# Fitting a minibinder to an Rrf2 family regulator

Our target is an Rrf2 family transcriptional regulator from the Vibrio harveyi group.

Target sequence: MKLTTKAAATVNILVTLIQIQEETGREWIAAKSIVERIGVSGQHIEQIFRLLREKNIVESRRNAGYRVDMNASLLSVFEAIDFKSKSAIHQQENKPWEVVSEMIRSQFSYMTIGELAIASHISACMDKVK

Starting minibinder, 87 residues: MEDELDDLIKELYKRAKKFIPEEDIFAYRTLKELIKADPELRKKASKKIKVMIEQLESYKKGGKLSEERFAKVAAVLMRKLANDLAR

Structure prediction before any mutation:
Amino acid sequence: MKLTTKAAATVNILVTLIQIQEETGREWIAAKSIVERIGVSGQHIEQIFRLLREKNIVESRRNAGYRVDMNASLLSVFEAIDFKSKSAIHQQENKPWEVVSEMIRSQFSYMTIGELAIASHISACMDKVK
Amino acid sequence: MEDELDDLIKELYKRAKKFIPEEDIFAYRTLKELIKADPELRKKASKKIKVMIEQLESYKKGGKLSEERFAKVAAVLMRKLANDLAR
């Protein structure tokens, strides 16, 4: 399975947002809080959140911050940040790529960002046990 | 100890098969076979699976997971565990 650096950063940012929500009880999380937690630049967060807002995955509120649709599928998240995926392979009706693409889409539609945040937390707890 | 771990995996499998396609819970069989030959892997897997179940039940009691979502997250975590132990 191929993940871009942008896709990995997006997942990390959204999971972090959810973690901060759970820790603080706040509904809206400022981008600064995410920067402080994981060190991604505020400009990167704004770029990603703009794309996610266009697809209604992320909502913003002036002077309060951001929140995420916990029920958004990973597929919808990745499609939102990968606005243009045209390549020579995609342009020529590549049947083997279509098969791979369907397998990848199936895996990403399986899980929501909210479920991923829970899985990530539990995985960390499991990793601490020797 | 072997009985306890096998019972945990069997219970997780039973809970998952109602909601999750068989191909997505195949990792339960893979994990079972992987740990069959190595007592140290069985001990490690048992500890990790107990933590996983405790956490999942906590989220479910808190209203943050339905039984279906419990099964989805458990299947993902069991697959990751199997891959980690196979290294």

Every structure and binding effect here is computed rather than measured, so any of them could be mistaken.

## 1. R69H, L77I and L81W

We begin with three substitutions in the binder's helix 4. R69 forms a salt bridge with the target's E115 and a hydrogen bond to its N71. L77 rests against target residues A119, I122, S123 and M126, and L81 leans on that same methionine.

Under these substitutions, the interface is predicted to become neither stronger nor weaker, so the starting design remains our parent sequence, the one we build on. H69 only grazes the target's E115, I77 gives up S123, and W81 stays on M126. The binder's K48 also loses its hydrogen bonds. Either these contacts are dispensable or the changes offset one another.

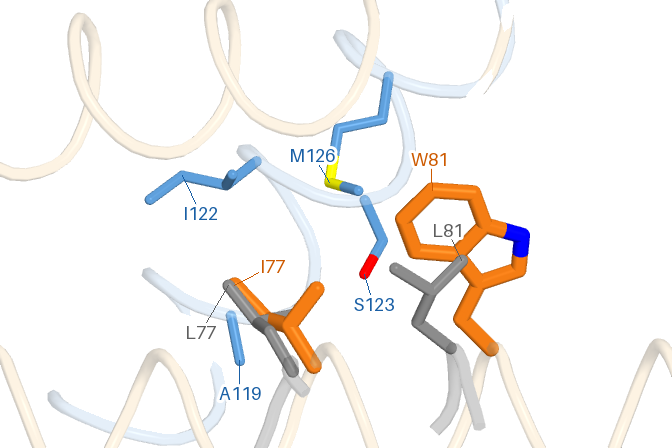
L77I and L81W beside target residues A119, I122, S123 and M126, with old side chains gray, new ones orange and the target's residues blue. In every panel, a dashed line is a polar contact in that particular model; the text follows the consensus of the predictions, so the two can differ.

## 2. K48F, Q55Y and Y59S

Now we turn to helix 3. K48 hydrogen-bonds to the target's backbone at M126 and V129, Q55 lies against the target's I122 and C125, and Y59 covers its I118, H121 and I122.

Against the parent sequence, this mutant likely loses on predicted binding, and by a wide margin. We set it aside. It has no reliable placement on the target, so we cannot inspect new contacts. Losing a hydrogen-bond donor, crowding position 55 and removing the ring at 59 could each contribute.

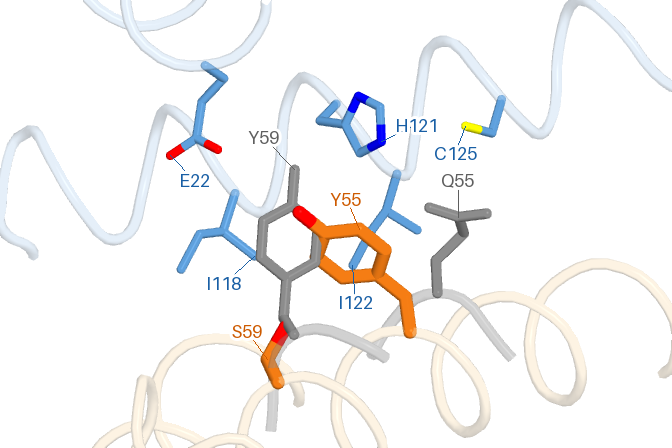
Q55Y and Y59S with target residues E22, I118, H121, I122 and C125.

## 3. D24K

This substitution reverses a charge in helix 2, where D24 only brushes the target's Q107 and Y110.

The D24K mutant shows improved predicted binding and becomes the parent sequence. K24 donates a hydrogen bond to the target's Q107 and lies against its Y110. With nothing else changed, we can credit this substitution. The likely reason is that lysine reaches farther than aspartate, offering a run of methylenes to the aromatic ring and an amino group to the glutamine.

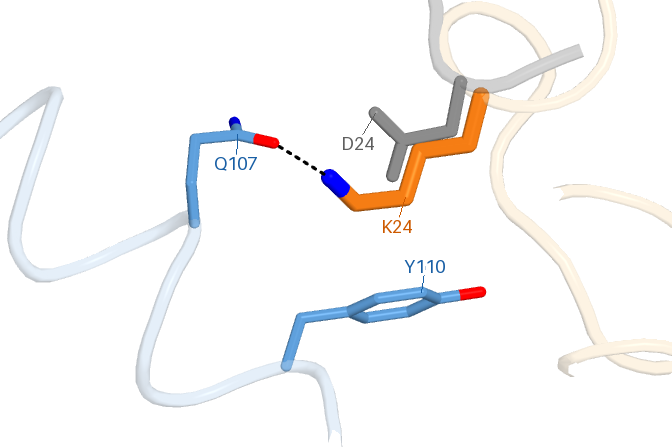
D24K with target residues Q107 and Y110.

## 4. Y59H, R69Y and V73K

In helix 3, Y59 covers the target's I118, H121 and I122 and now hydrogen-bonds to its E22. In helix 4, R69 engages the target's N71 and E115, while V73 sits against its E115 and A119.

Note that this combination is expected to weaken the complex severely, so we keep the parent sequence. No trustworthy bound arrangement emerges. A long, charged lysine may fit poorly in valine's place, and histidine offers less hydrophobic surface than tyrosine, but we cannot separate the three effects.

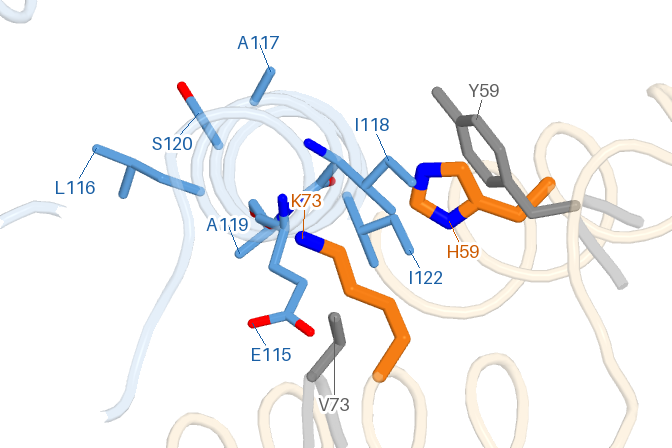
Y59H and V73K, with the mutant laid onto the earlier design's pose, near target residues including E115, I118, A119 and I122.

## 5. R69Q

Here position 69 changes alone, removing the arginine that pairs with the target's E115 and hydrogen-bonds to its N71.

R69Q appears inconsequential for predicted binding, and we do not carry it forward. Q69 makes a hydrogen bond to the target's E115, while the salt bridge and the link to N71 disappear. A neutral polar partner seems to be enough, perhaps because a salt bridge gains little once the cost of displacing water is paid.

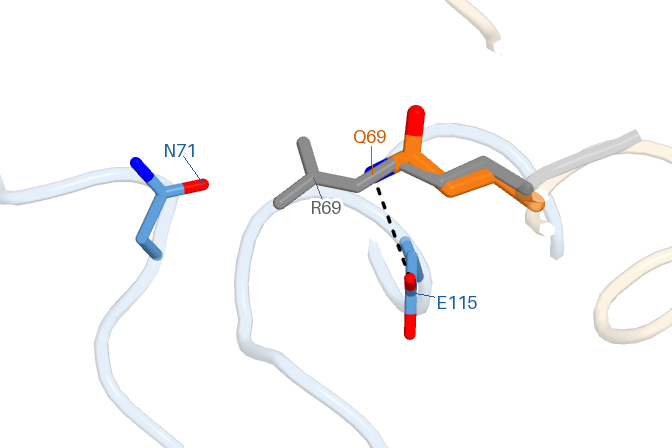
R69Q with target residues N71 and E115.

## 6. M52G

Next we remove a whole side chain from helix 3, where M52 nestles against the target's I122 and M126.

Checked in silico, M52G looks like a wash, and the parent sequence stands. Glycine scarcely reaches either target residue, while the binder's Y59 settles against the target's E22. You might expect a penalty for lost packing and for glycine in a helix, and the contacts do not really explain its absence.

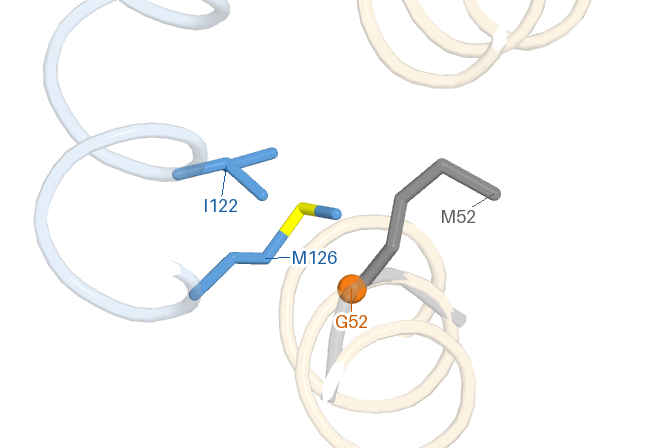
M52G with target residues I122 and M126.

## 7. D84E

In helix 4, D84 sits close to another negative charge, the target's D127. Glutamate lengthens the side chain by one methylene.

Under D84E, the modelled interface becomes neither stronger nor weaker, so aspartate stays. E84 is still near the target's D127, and presumably any repulsion persists. Elsewhere, the binder's K80 gains a hydrogen bond to the target's S123, and the binder's L81 slips off the target's M126.

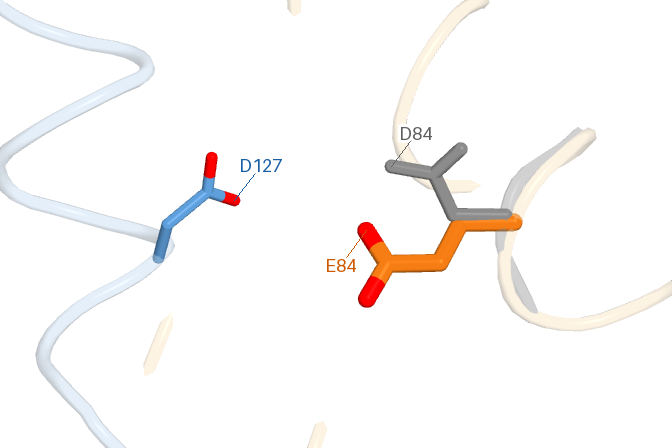
D84E with target residue D127.

## 8. K48F, K64F and L77V

K48 in helix 3 holds the target's backbone at M126 and V129. K64, in a loop, skims the target's E22 and I118, and L77 in helix 4 meets its A119, I122, S123 and M126.

Against the parent sequence, this mutant likely loses on computed binding, and we drop it. F48 rests on the target's M126 and V129 without hydrogen bonds, F64 hardly reaches I118, and V77 lets go of S123. The binder's M52 and Y59 each lose some packing, although Y59 gains some against the target's E22. K48F is a tempting suspect, but it never appears alone, and the first mutant loses the same hydrogen bonds at no evident cost.

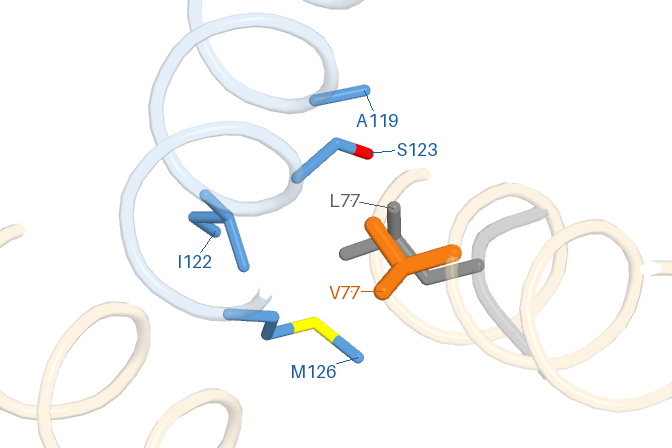
L77V with target residues A119, I122, S123 and M126.

## 9. L5V

We move to helix 1, where L5 has no lasting contact with the target.

The L5V mutant shows essentially unchanged predicted binding, so we keep leucine. V5 makes no steady contact either, which probably explains the result. The hydrogen bond from the binder's K80 to the target's S123 turns up again, without apparent benefit.

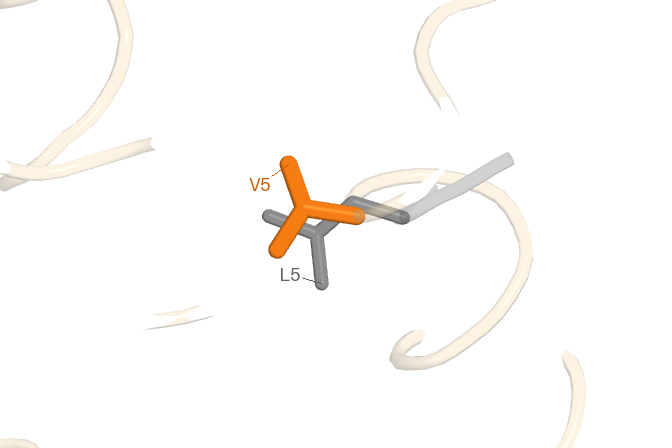
L5V, with no target residue close enough to be drawn.

## 10. I20E, R69Q and L77V

I20, in a binder loop, makes only glancing contact with the target's Y110. In helix 4, R69 engages the target's N71 and E115, and L77 touches its A119, I122, S123 and M126.

Note that this trio is expected to strengthen the complex, so all three join K24 in the parent sequence. E20 both lies against the target's Y110 and hydrogen-bonds to it. Q69 hydrogen-bonds to the target's E115, V77 keeps all its partners but S123, and K48 adds packing on the target's M126.

A carboxylate suits a tyrosine hydroxyl, and R69Q alone makes little difference, so I20E is a plausible contributor. Still, no mutant isolates it, and the credit belongs to the combination.

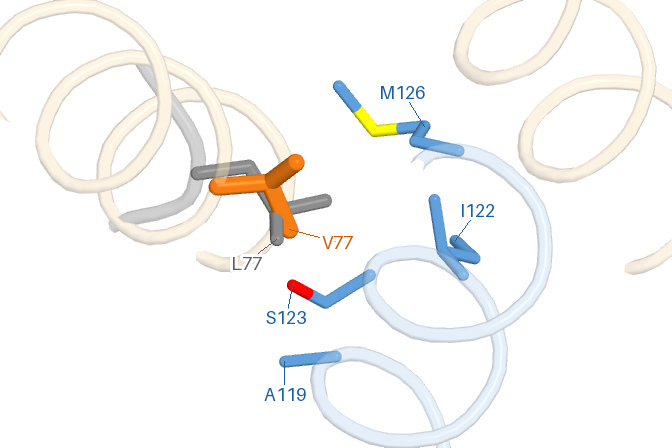
L77V with target residues A119, I122, S123 and M126.

## 11. V77E

Now we put a charge at position 77, where valine faces the target's nonpolar A119, I122 and M126.

V77E appears to matter little for modelled binding, and valine stays. E77 keeps the target's A119 and I122, leaves M126 and hydrogen-bonds to S123. That bond may repay part of the cost of placing a carboxylate among hydrophobic groups. Other contacts shift too, including a new hydrogen bond from the binder's Q55 to the target's H121.

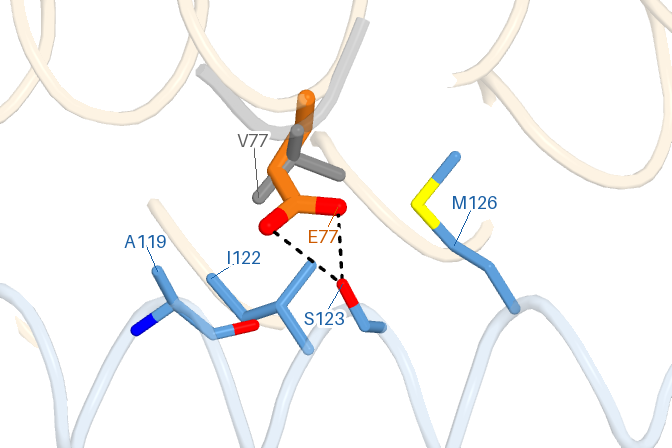
V77E with target residues A119, I122, S123 and M126.

## 12. D84E

D84E returns in the current parent sequence, where D84 still neighbours the target's D127.

Checked in silico, it looks like a draw, and we leave it out. The like charges remain close, and the binder's Q55 picks up a hydrogen bond to the target's H121. The length of this acid seems unimportant, though we learn nothing about removing its charge.

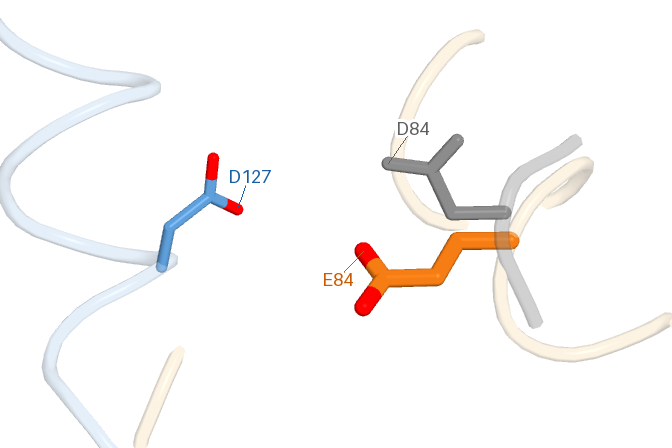
D84E with target residue D127.

## 13. E20D, K72R and V77A

E20 holds the target's Y110 through packing and a hydrogen bond. K72, in helix 4, hydrogen-bonds to that tyrosine's backbone, lies along the target's Y110, M111 and E115, and forms a salt bridge with the last. V77 meets the target's A119, I122 and M126.

Under these substitutions, the interface is predicted to become weaker, so the parent sequence stands. D20 keeps its hydrogen bond but loses its packing. R72 keeps the salt bridge but loses the backbone bond and the target's M111. A77 makes only faint contact, and the binder's K24 no longer bonds to the target's Q107. Each substitution sounds conservative, but together they probably loosen the fit, especially around the target's Y110.

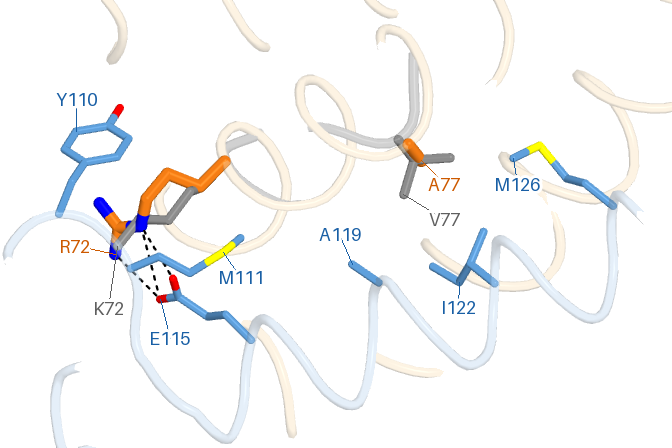
K72R and V77A with target residues Y110, M111, E115, A119, I122 and M126.

## 14. K48R, Q55E and Y59F

Back in helix 3, K48 bonds to the target's backbone at M126 and V129, and Q55 touches the target's I122 and C125. Y59 covers the target's I118, H121 and I122 and hydrogen-bonds to its E22.

Against the parent sequence, this mutant likely ties on predicted binding and is not adopted. R48 preserves the backbone bonds and adds a salt bridge to the target's D127. E55 trades the target's C125 for a hydrogen bond to H121, and F59 gives up only E22. Compare the second mutant, which changes the same positions. This time a donor survives at 48 and a ring at 59, which may explain the tolerance.

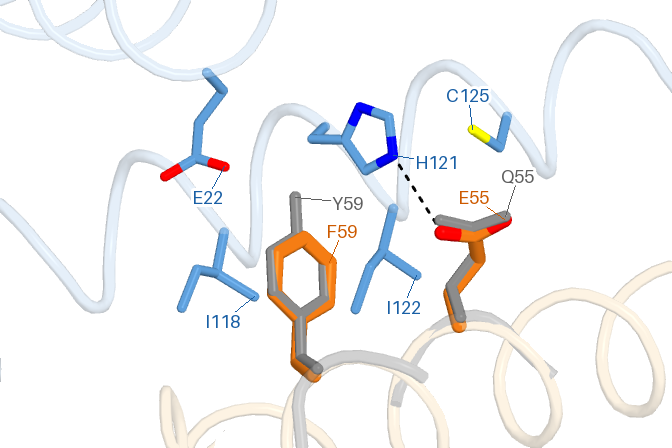
Y59F and Q55E with target residues E22, I118, H121, I122 and C125.

## 15. K24M, L56Y and L81T

These substitutions span three helices. K24 engages the target's Q107 and Y110, L56 in helix 3 presses on the target's I122, and L81 leans on its M126.

This mutant shows sharply reduced predicted binding, and we discard it. Neither M24 nor Y56 keeps a stable contact, although T81 still reaches the target's M126. Methionine cannot supply lysine's hydrogen bond, and tyrosine may be too bulky for leucine's place. Either could matter, and we cannot clear L81T.

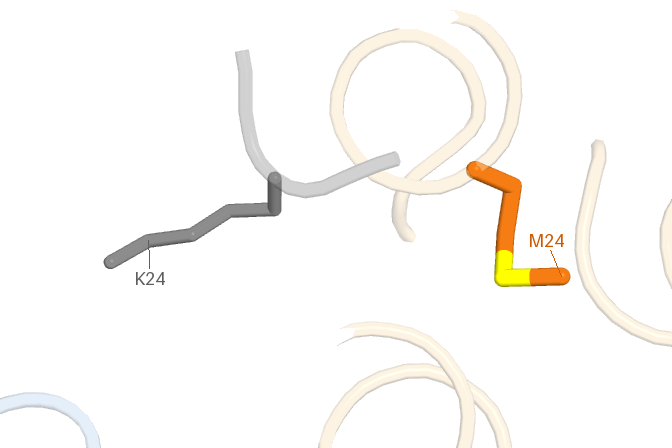
K24M, with the old binder laid onto the new pose and no target residue close enough to be drawn.

## 16. V77S

Here a small polar serine replaces V77, which sits against the target's A119, I122 and M126.

Note that V77S is expected to leave the complex about as strong as before, so we keep valine. S77 only brushes those target residues, the binder's Y59 and L81 lose some packing, and its Q55 gains a hydrogen bond to the target's H121. Position 77 seems forgiving, which suggests that shrinking it does not alone explain the thirteenth mutant.

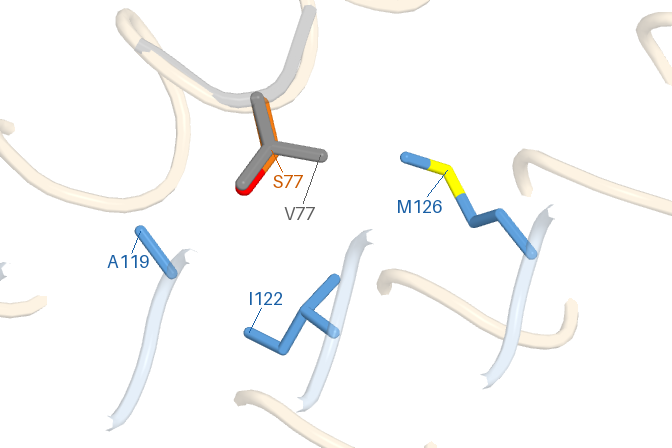
V77S with target residues A119, I122 and M126.

## 17. L5V

We revisit L5V in the current parent sequence, where this helix 1 leucine still has no steady partner on the target.

L5V appears inconsequential for computed binding, and the parent sequence is unchanged. Valine finds no partner either, probably because it lies outside the interface. The binder's K44 gains contact with the target's K130, to no evident effect.

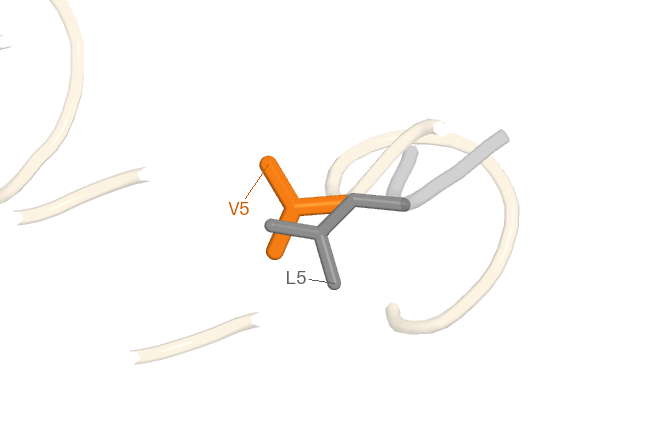
L5V, with no target residue near enough to be drawn.

## What this target wants from a binder

Our best design carries I20E, D24K, R69Q and L77V. It is predicted to bind better than the starting design, with a confidently modelled interface.

Final sequence: MEDELDDLIKELYKRAKKFEPEEKIFAYRTLKELIKADPELRKKASKKIKVMIEQLESYKKGGKLSEEQFAKVAAVVMRKLANDLAR

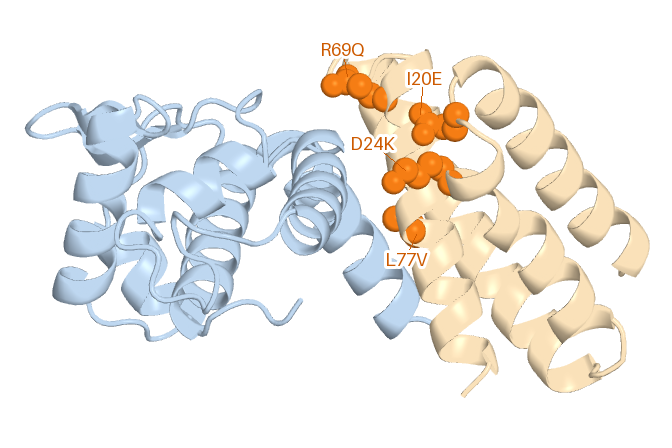
The whole final complex, with the target pale blue, the binder pale orange and side chains that differ from the start as orange spheres.

The predictions favor long polar side chains around the target's Q107 and Y110. Lysine at binder position 24 has the clearest support. Glutamate at 20 and lysine at 72 also combine packing with hydrogen bonding, though their evidence comes from grouped substitutions.

Binder helices 3 and 4 cover the target's largely hydrophobic face at I118, A119, I122 and M126. Here the predictions favor designs with lysine or arginine at 48, leucine at 56, tyrosine or phenylalanine at 59, and valine at 73. They leave room elsewhere: 69 accepts arginine or glutamine, 77 accepts valine, glutamate or serine, and 52 even accepts glycine.

What should we avoid? The largest predicted losses come from combinations that replace the six-membered ring at 59 while adding bulk at 55 or charge at 73, or that remove K24 while enlarging 56. Both mutants with phenylalanine at 48 also fare poorly. These warnings apply to combinations, since none of those substitutions is tested alone.